The target was the MJ1316 RNA cyclic group end recognition domain-containing protein from unclassified Euryarchaeota, possibly just one domain of it.

Target sequence: MRGTMRRTAREVLNGLRWGGEDRLPLATLWYRDRARPEGVRVIRGSEITGLERRYFTTVSGRLPYYKIERIECAGEVVFDR

Starting nanobody, numbered sequentially along the chain: QVKLQESGGGLVQPGESLTLSCAVSVRLDSSTAVGWYRQAPGKQREMVASILLDGAIIYLDSVKGRFTVSRDNTKNTVKLQMNSLKPEDTAIYYCNAFLVRGRGARDYWGQGTQVTVSS

Backbone model:
Amino acid sequence: MRGTMRRTAREVLNGLRWGGEDRLPLATLWYRDRARPEGVRVIRGSEITGLERRYFTTVSGRLPYYKIERIECAGEVVFDR
Amino acid sequence: QVKLQESGGGLVQPGESLTLSCAVSVRLDSSTAVGWYRQAPGKQREMVASILLDGAIIYLDSVKGRFTVSRDNTKNTVKLQMNSLKPEDTAIYYCNAFLVRGRGARDYWGQGTQVTVSS
Repeated sequence: MRGTMRRTAREVLNGLRWGGEDRLPLATLWYRDRARPEGVRVIRGSEITGLERRYFTTVSGRLPYYKIERIECAGEVVFDR
Repeated sequence: QVKLQESGGGLVQPGESLTLSCAVSVRLDSSTAVGWYRQAPGKQREMVASILLDGAIIYLDSVKGRFTVSRDNTKNTVKLQMNSLKPEDTAIYYCNAFLVRGRGARDYWGQGTQVTVSS
């Protein structure tokens, strides 16, 4: 169905965590990182320890959702900016 | 193509130990995260233990203190030492390799090895 609602990165992550059995550990996030040659770094969903209003928390720190460029889950793209 | 082959599963009694091994067909380095997942009948696959891209190790809460994941980059192997096994650990255990190349990344999975802990 083309033209359906566009979900935010936060909505996608919360859906994976709370929308049934927790699927967040099966997810992969591409996160903006200008220090890298590719402009992104990879965060695995299994690293995520918390989902707050404006930030998500990983084992290494708190990160804003707006820098997430892409999320895949079980090989399927579920968010793409 | 990346190939992963698990071994070491079997039938054991509660309280016993098993070591799972996974042979990985590509070089294990800092661009590779590895780990173990499991799936019991009627349940979704869950992460058991992972060695992340930065080298940090994480475990499913219910296996902490009992399971230990390790990798040997010279032998291209990943291992899961499972101690104090319980019936609830019964599942098919899958080796996972996650490779990052440029802006791409991809999960690869083994065929799985059955672990059964008798009740």

All structures and binding outcomes described here were computed by a prediction model, not measured.

The first round made the replacement F98→Y in the nanobody's CDR3, which was predicted to be damaging. The phenylalanine had rested against target T28, V42 and R44. Tyrosine adds only a hydroxyl, yet the complex could no longer be modelled reliably, so the starting design remained the baseline.

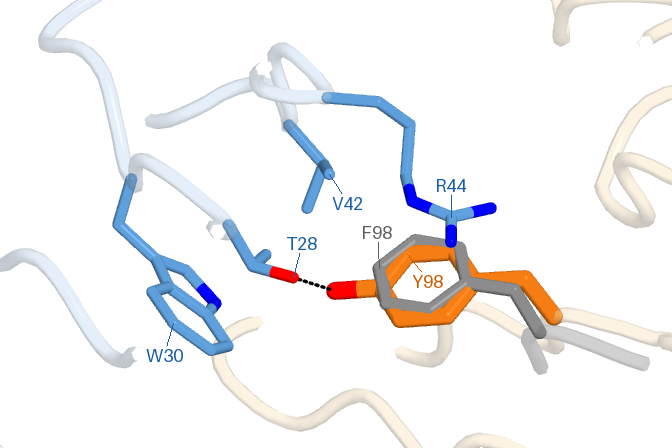
F98→Y with target T28, W30, V42 and R44, showing the old side chain in gray, the new one in orange and target residues in blue. In every panel, a dashed line is a polar contact in that particular model; the text follows the consensus of the predictions, so the two can differ.

R103→M, also in CDR3, was predicted to be damaging. The arginine had formed a salt bridge with target E69, hydrogen-bonded to the E38 backbone and lain against E38 and V40, while its own backbone bonded to W30. Methionine offers length without charge or side-chain donors, which may explain why no dependable binding position emerged.

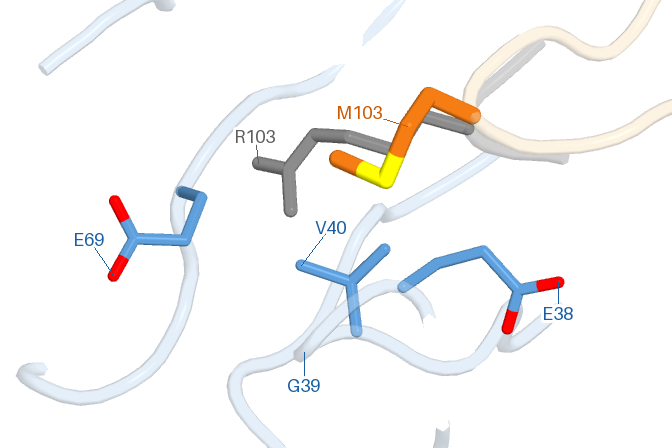
R103→M with target E38, G39, V40 and E69.

Pairing N96→D with F98→H in CDR3 was predicted to be damaging. N96 had hydrogen-bonded to target R44, which F98 also touched. Aspartate might seem a natural partner for arginine, but the variant's placement was uncertain, and the two effects could not be separated.

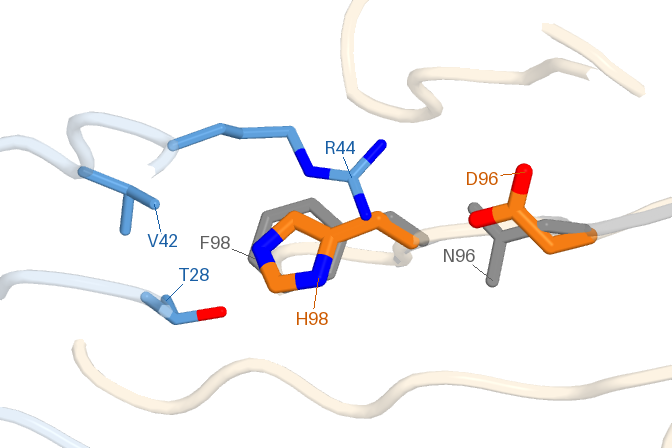
N96→D and F98→H laid onto the earlier pose, with target T28, V42 and R44.

The prediction for G102→E in CDR3 was damaging. The glycine had only grazed target E38, and the variant found no convincing fit. Glutamate may have repelled E38 or restricted a loop that needed glycine's flexibility.

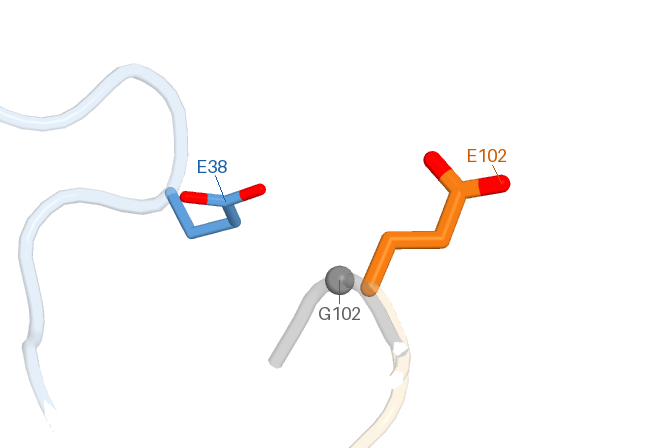
G102→E laid onto the earlier pose, with target E38.

In CDR2, L52→M was predicted to be tolerated, with essentially no change. Leucine had leaned on target E47, and methionine kept that contact while also reaching V59. Either nonpolar side chain apparently served, and the baseline kept leucine.

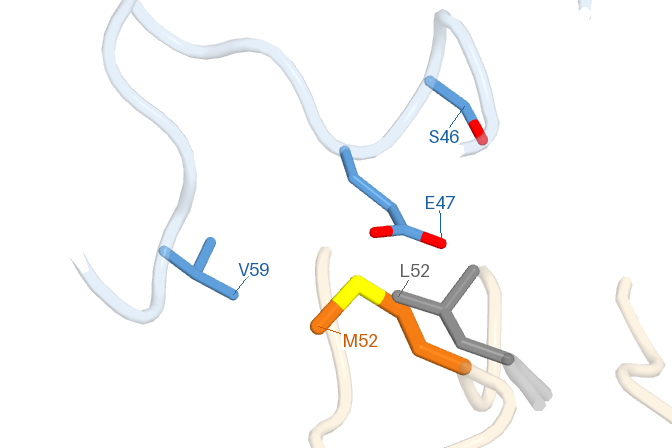
L52→M with target S46, E47 and V59.

Nearby in CDR2, S50→N was predicted to be strongly advantageous. Serine had made no lasting contact, whereas asparagine hydrogen-bonded to target S46. The longer polar side chain probably bridged a gap that serine could not, and this design became the baseline.

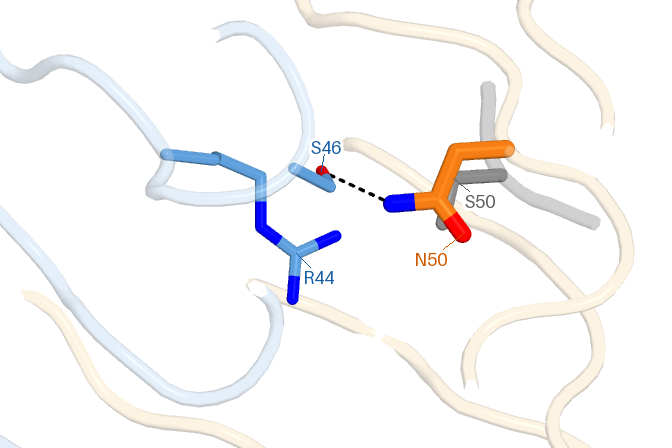
S50→N with target R44 and S46.

A33→Y in CDR1 was predicted to be advantageous. Alanine had scarcely reached target R44, but tyrosine lay against R44 and E47 and hydrogen-bonded to E47. An aromatic ring with a polar tip suits such long, charged side chains. Neighbouring contacts shifted too: binder M47 moved from target S46 to P25, and binder N96 lost its bond to R44. Y33 joined N50 in the baseline.

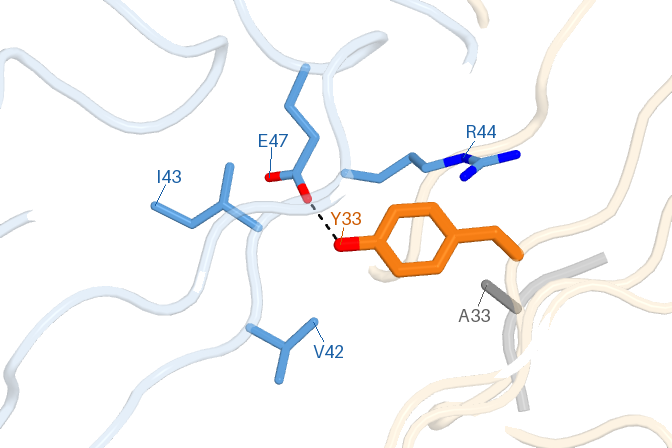
A33→Y with target V42, I43, R44 and E47.

Together, N50→R and L52→M were predicted to be severely damaging. The baseline's contacts here, from N50 to target S46 and from L52 to E47 and V59, gave way to an unreliable model. Since methionine had been tolerated on an earlier baseline, the bulky, charged arginine was the likelier cause.

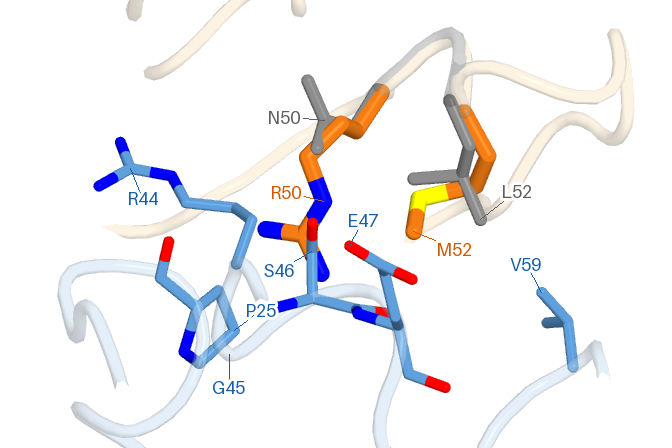
N50→R and L52→M laid onto the earlier pose, with target P25, R44, G45, S46, E47 and V59.

The next round combined F98→Y with A105→G in CDR3 and was predicted to be damaging. Y98 kept the phenylalanine's contacts and added a hydrogen bond to target W30, while G105 merely brushed W30. However, binder Y33 shifted toward target V42 and lost E47. A new bond in one place may have come at the cost of a better arrangement elsewhere.

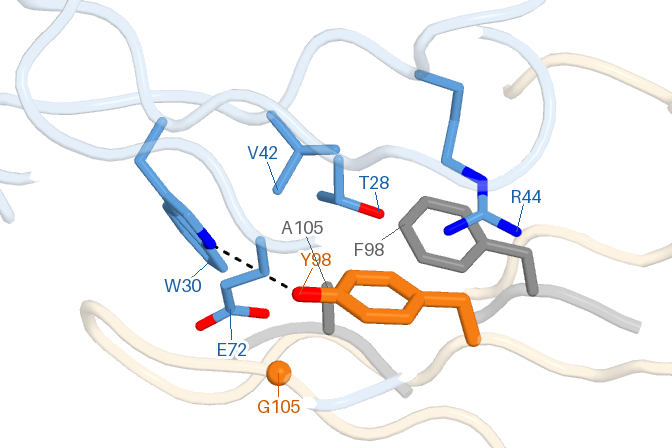
F98→Y and A105→G with target T28, W30, V42, R44 and E72.

Y33→S was predicted to be highly damaging. Serine hydrogen-bonded to target R44 but gave up the ring's contact with it and all contact with E47. Binder Y37 and M47 also lost contacts with target P25. A hydroxyl alone was apparently no substitute for tyrosine's reach and surface.

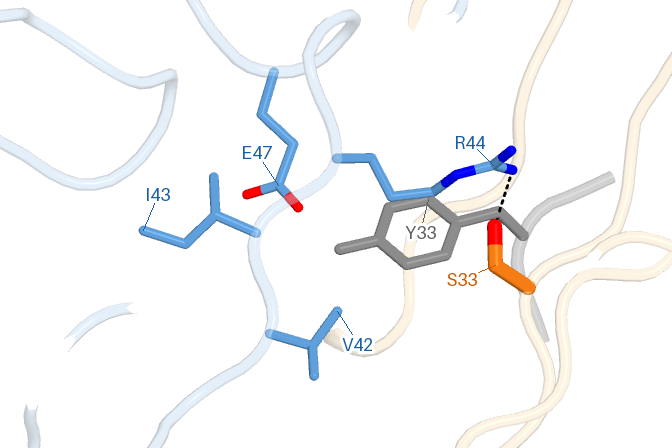
Y33→S with target V42, I43, R44 and E47.

For Y33→W, the predicted effect was severely damaging, and no trustworthy pose was obtained. Tryptophan is aromatic but wider, and it lacks the hydroxyl suited to bonding with target E47. Together with the serine result, this suggested a need for tyrosine's particular shape and polar tip.

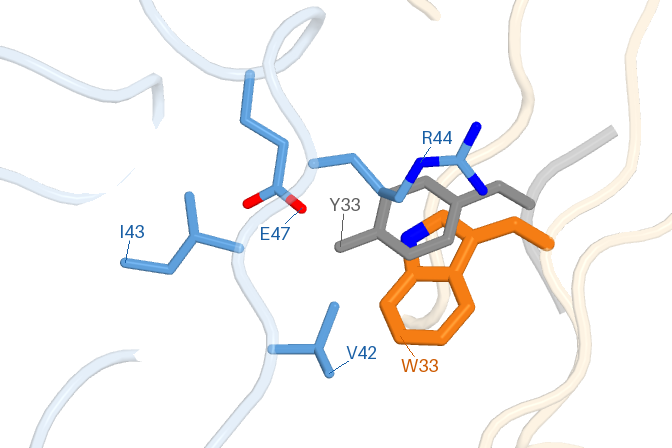
Y33→W with target V42, I43, R44 and E47.

Reverting N50→S alongside V100→S in CDR3 was predicted to be damaging. S50 lost the hydrogen bond to target S46, and S100 kept only a trace of valine's nonpolar contact with V42. Framework residues Y37 and Q44 also lost hydrogen bonds to the target. Either shortfall could have contributed.

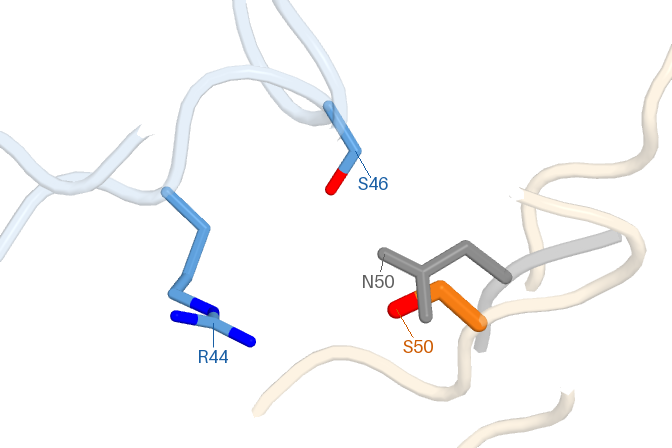
N50→S with target R44 and S46.

F98→D was predicted to be very damaging, leaving the binder without a well-defined position. Although target R44 offered a positive charge, aspartate could not supply the broad nonpolar face that had covered T28 and V42. With both tyrosine variants and the histidine variant also faring worse, this site seemed to prefer a nonpolar ring.

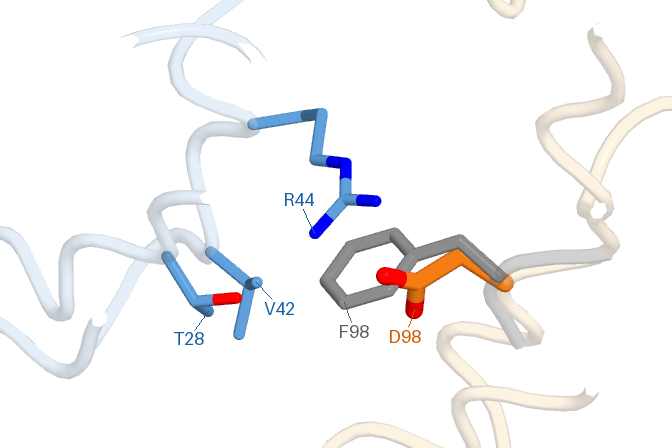
F98→D laid onto the earlier pose, with target T28, V42 and R44.

G102→Y was predicted to be strongly damaging. Glycine had lightly touched target E38 and V42, while tyrosine made no stable contact. Its neighbour R103 lost its hydrogen bonds to target W30 and E38 and its contact with V40. Since glutamate had also hurt here, glycine probably allowed the loop shape that positioned R103.

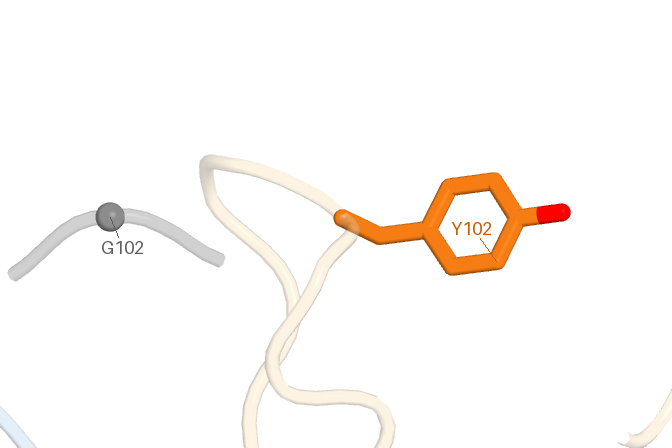
G102→Y, with the old binder laid onto the new pose and no target residue close enough to draw.

T32→Y in CDR1 with G104→E in CDR3 was predicted to be highly advantageous. Neither position had held a contact before, and afterwards only E104 skimmed target V42, so direct contacts did not explain the gain. Binder Y33 gained a hydrogen bond to the target R44 backbone, and binder A105 settled against W30, hinting at an indirect effect on the loops. Neither replacement could be credited alone, and both entered the baseline.

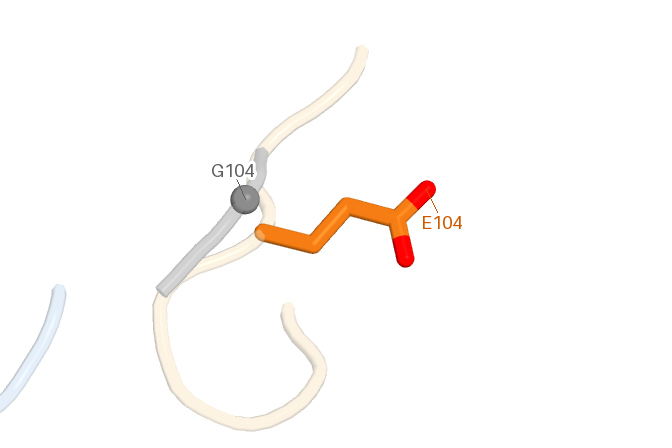
G104→E, with no target residue close enough to draw.

The pair N50→H and L52→F was predicted to be severely damaging. Histidine lost the hydrogen bond to target S46, phenylalanine kept S46 and E47 but lost V59, and binder Y33 lost its bond to the R44 backbone. Two rigid rings may have fitted this patch poorly.

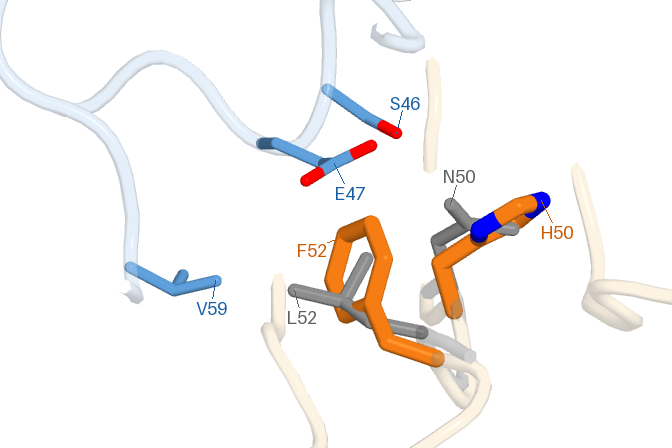
N50→H and L52→F with target S46, E47 and V59.

Combining Y33→S with N50→S was predicted to be very damaging. Neither serine kept a lasting contact, so the hydrogen bonds from these positions to target R44, S46 and E47 disappeared. This agreed with earlier signs that serine was too short at both sites.

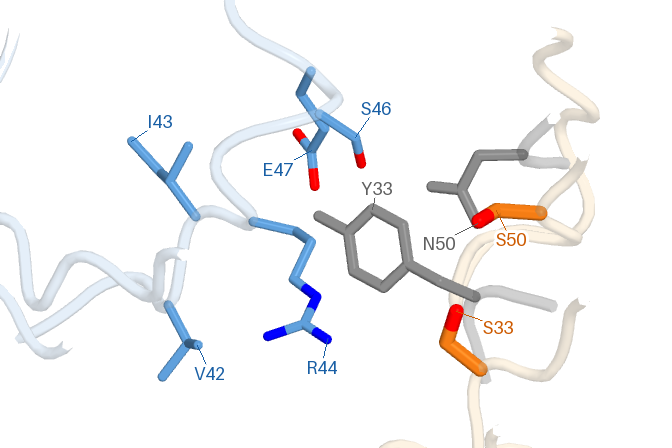
Y33→S and N50→S with target V42, I43, R44, S46 and E47.

Y33→D with N50→S was likewise predicted to be highly damaging. Aspartate replaced tyrosine's bonds with a negative charge close to target E47, and S50 hardly reached S46. Repulsion may have compounded the lost contacts, although this round did not isolate it.

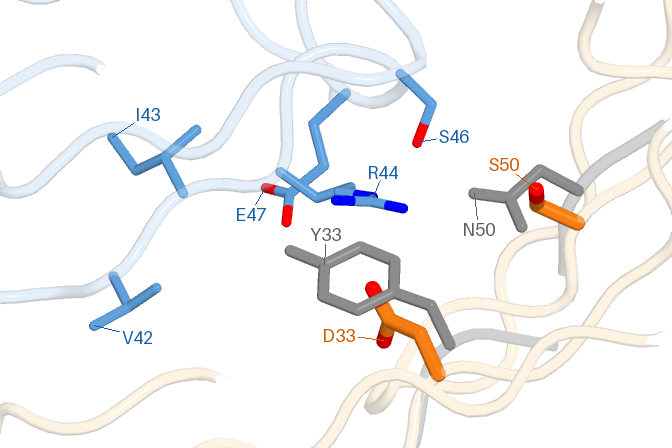
Y33→D and N50→S with target V42, I43, R44, S46 and E47.

The best design carried T32→Y, A33→Y, S50→N and G104→E. It had a confidently modelled interface and was predicted to bind far better than the starting nanobody.

Final sequence: QVKLQESGGGLVQPGESLTLSCAVSVRLDSSYYVGWYRQAPGKQREMVANILLDGAIIYLDSVKGRFTVSRDNTKNTVKLQMNSLKPEDTAIYYCNAFLVRGREARDYWGQGTQVTVSS

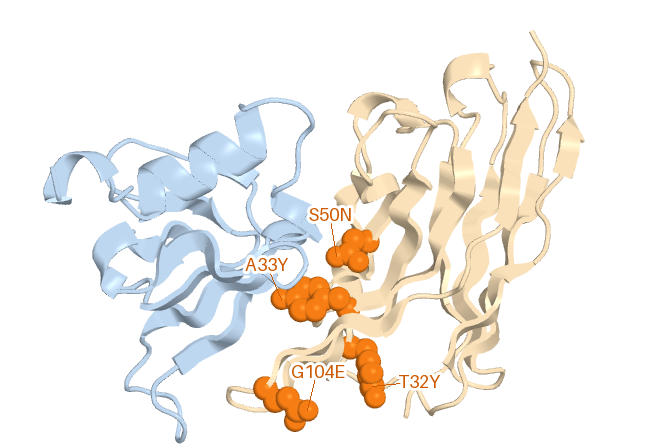
The whole final complex, with the target in pale blue, the binder in pale orange and side chains that differ from the start as orange spheres.

Against this target, the predictions favor a binder that engages R44, S46 and E47 with side chains of the right reach: tyrosine at binder position 33, asparagine at 50, and leucine, or possibly methionine, at 52. In CDR3 they favor phenylalanine at 98 against target T28 and R44, arginine at 103 for target E38, V40 and E69, and glycine at 102 beside it. Y32 and E104 were favored as a pair, for reasons that remained unclear.

Further modelled support came from binder V100 on target V42, A105 on W30, and D107 in a salt bridge with R44. The framework also took part, with Y37, M47 and W109 around target P25 and L26, and K43 and Q44 near target E21, although these framework positions were never varied.

The predictions argue against small, acidic or oversized side chains at binder position 33, serine or bulky residues at 50, added polarity at 98, large side chains at 102, and loss of the arginine at 103.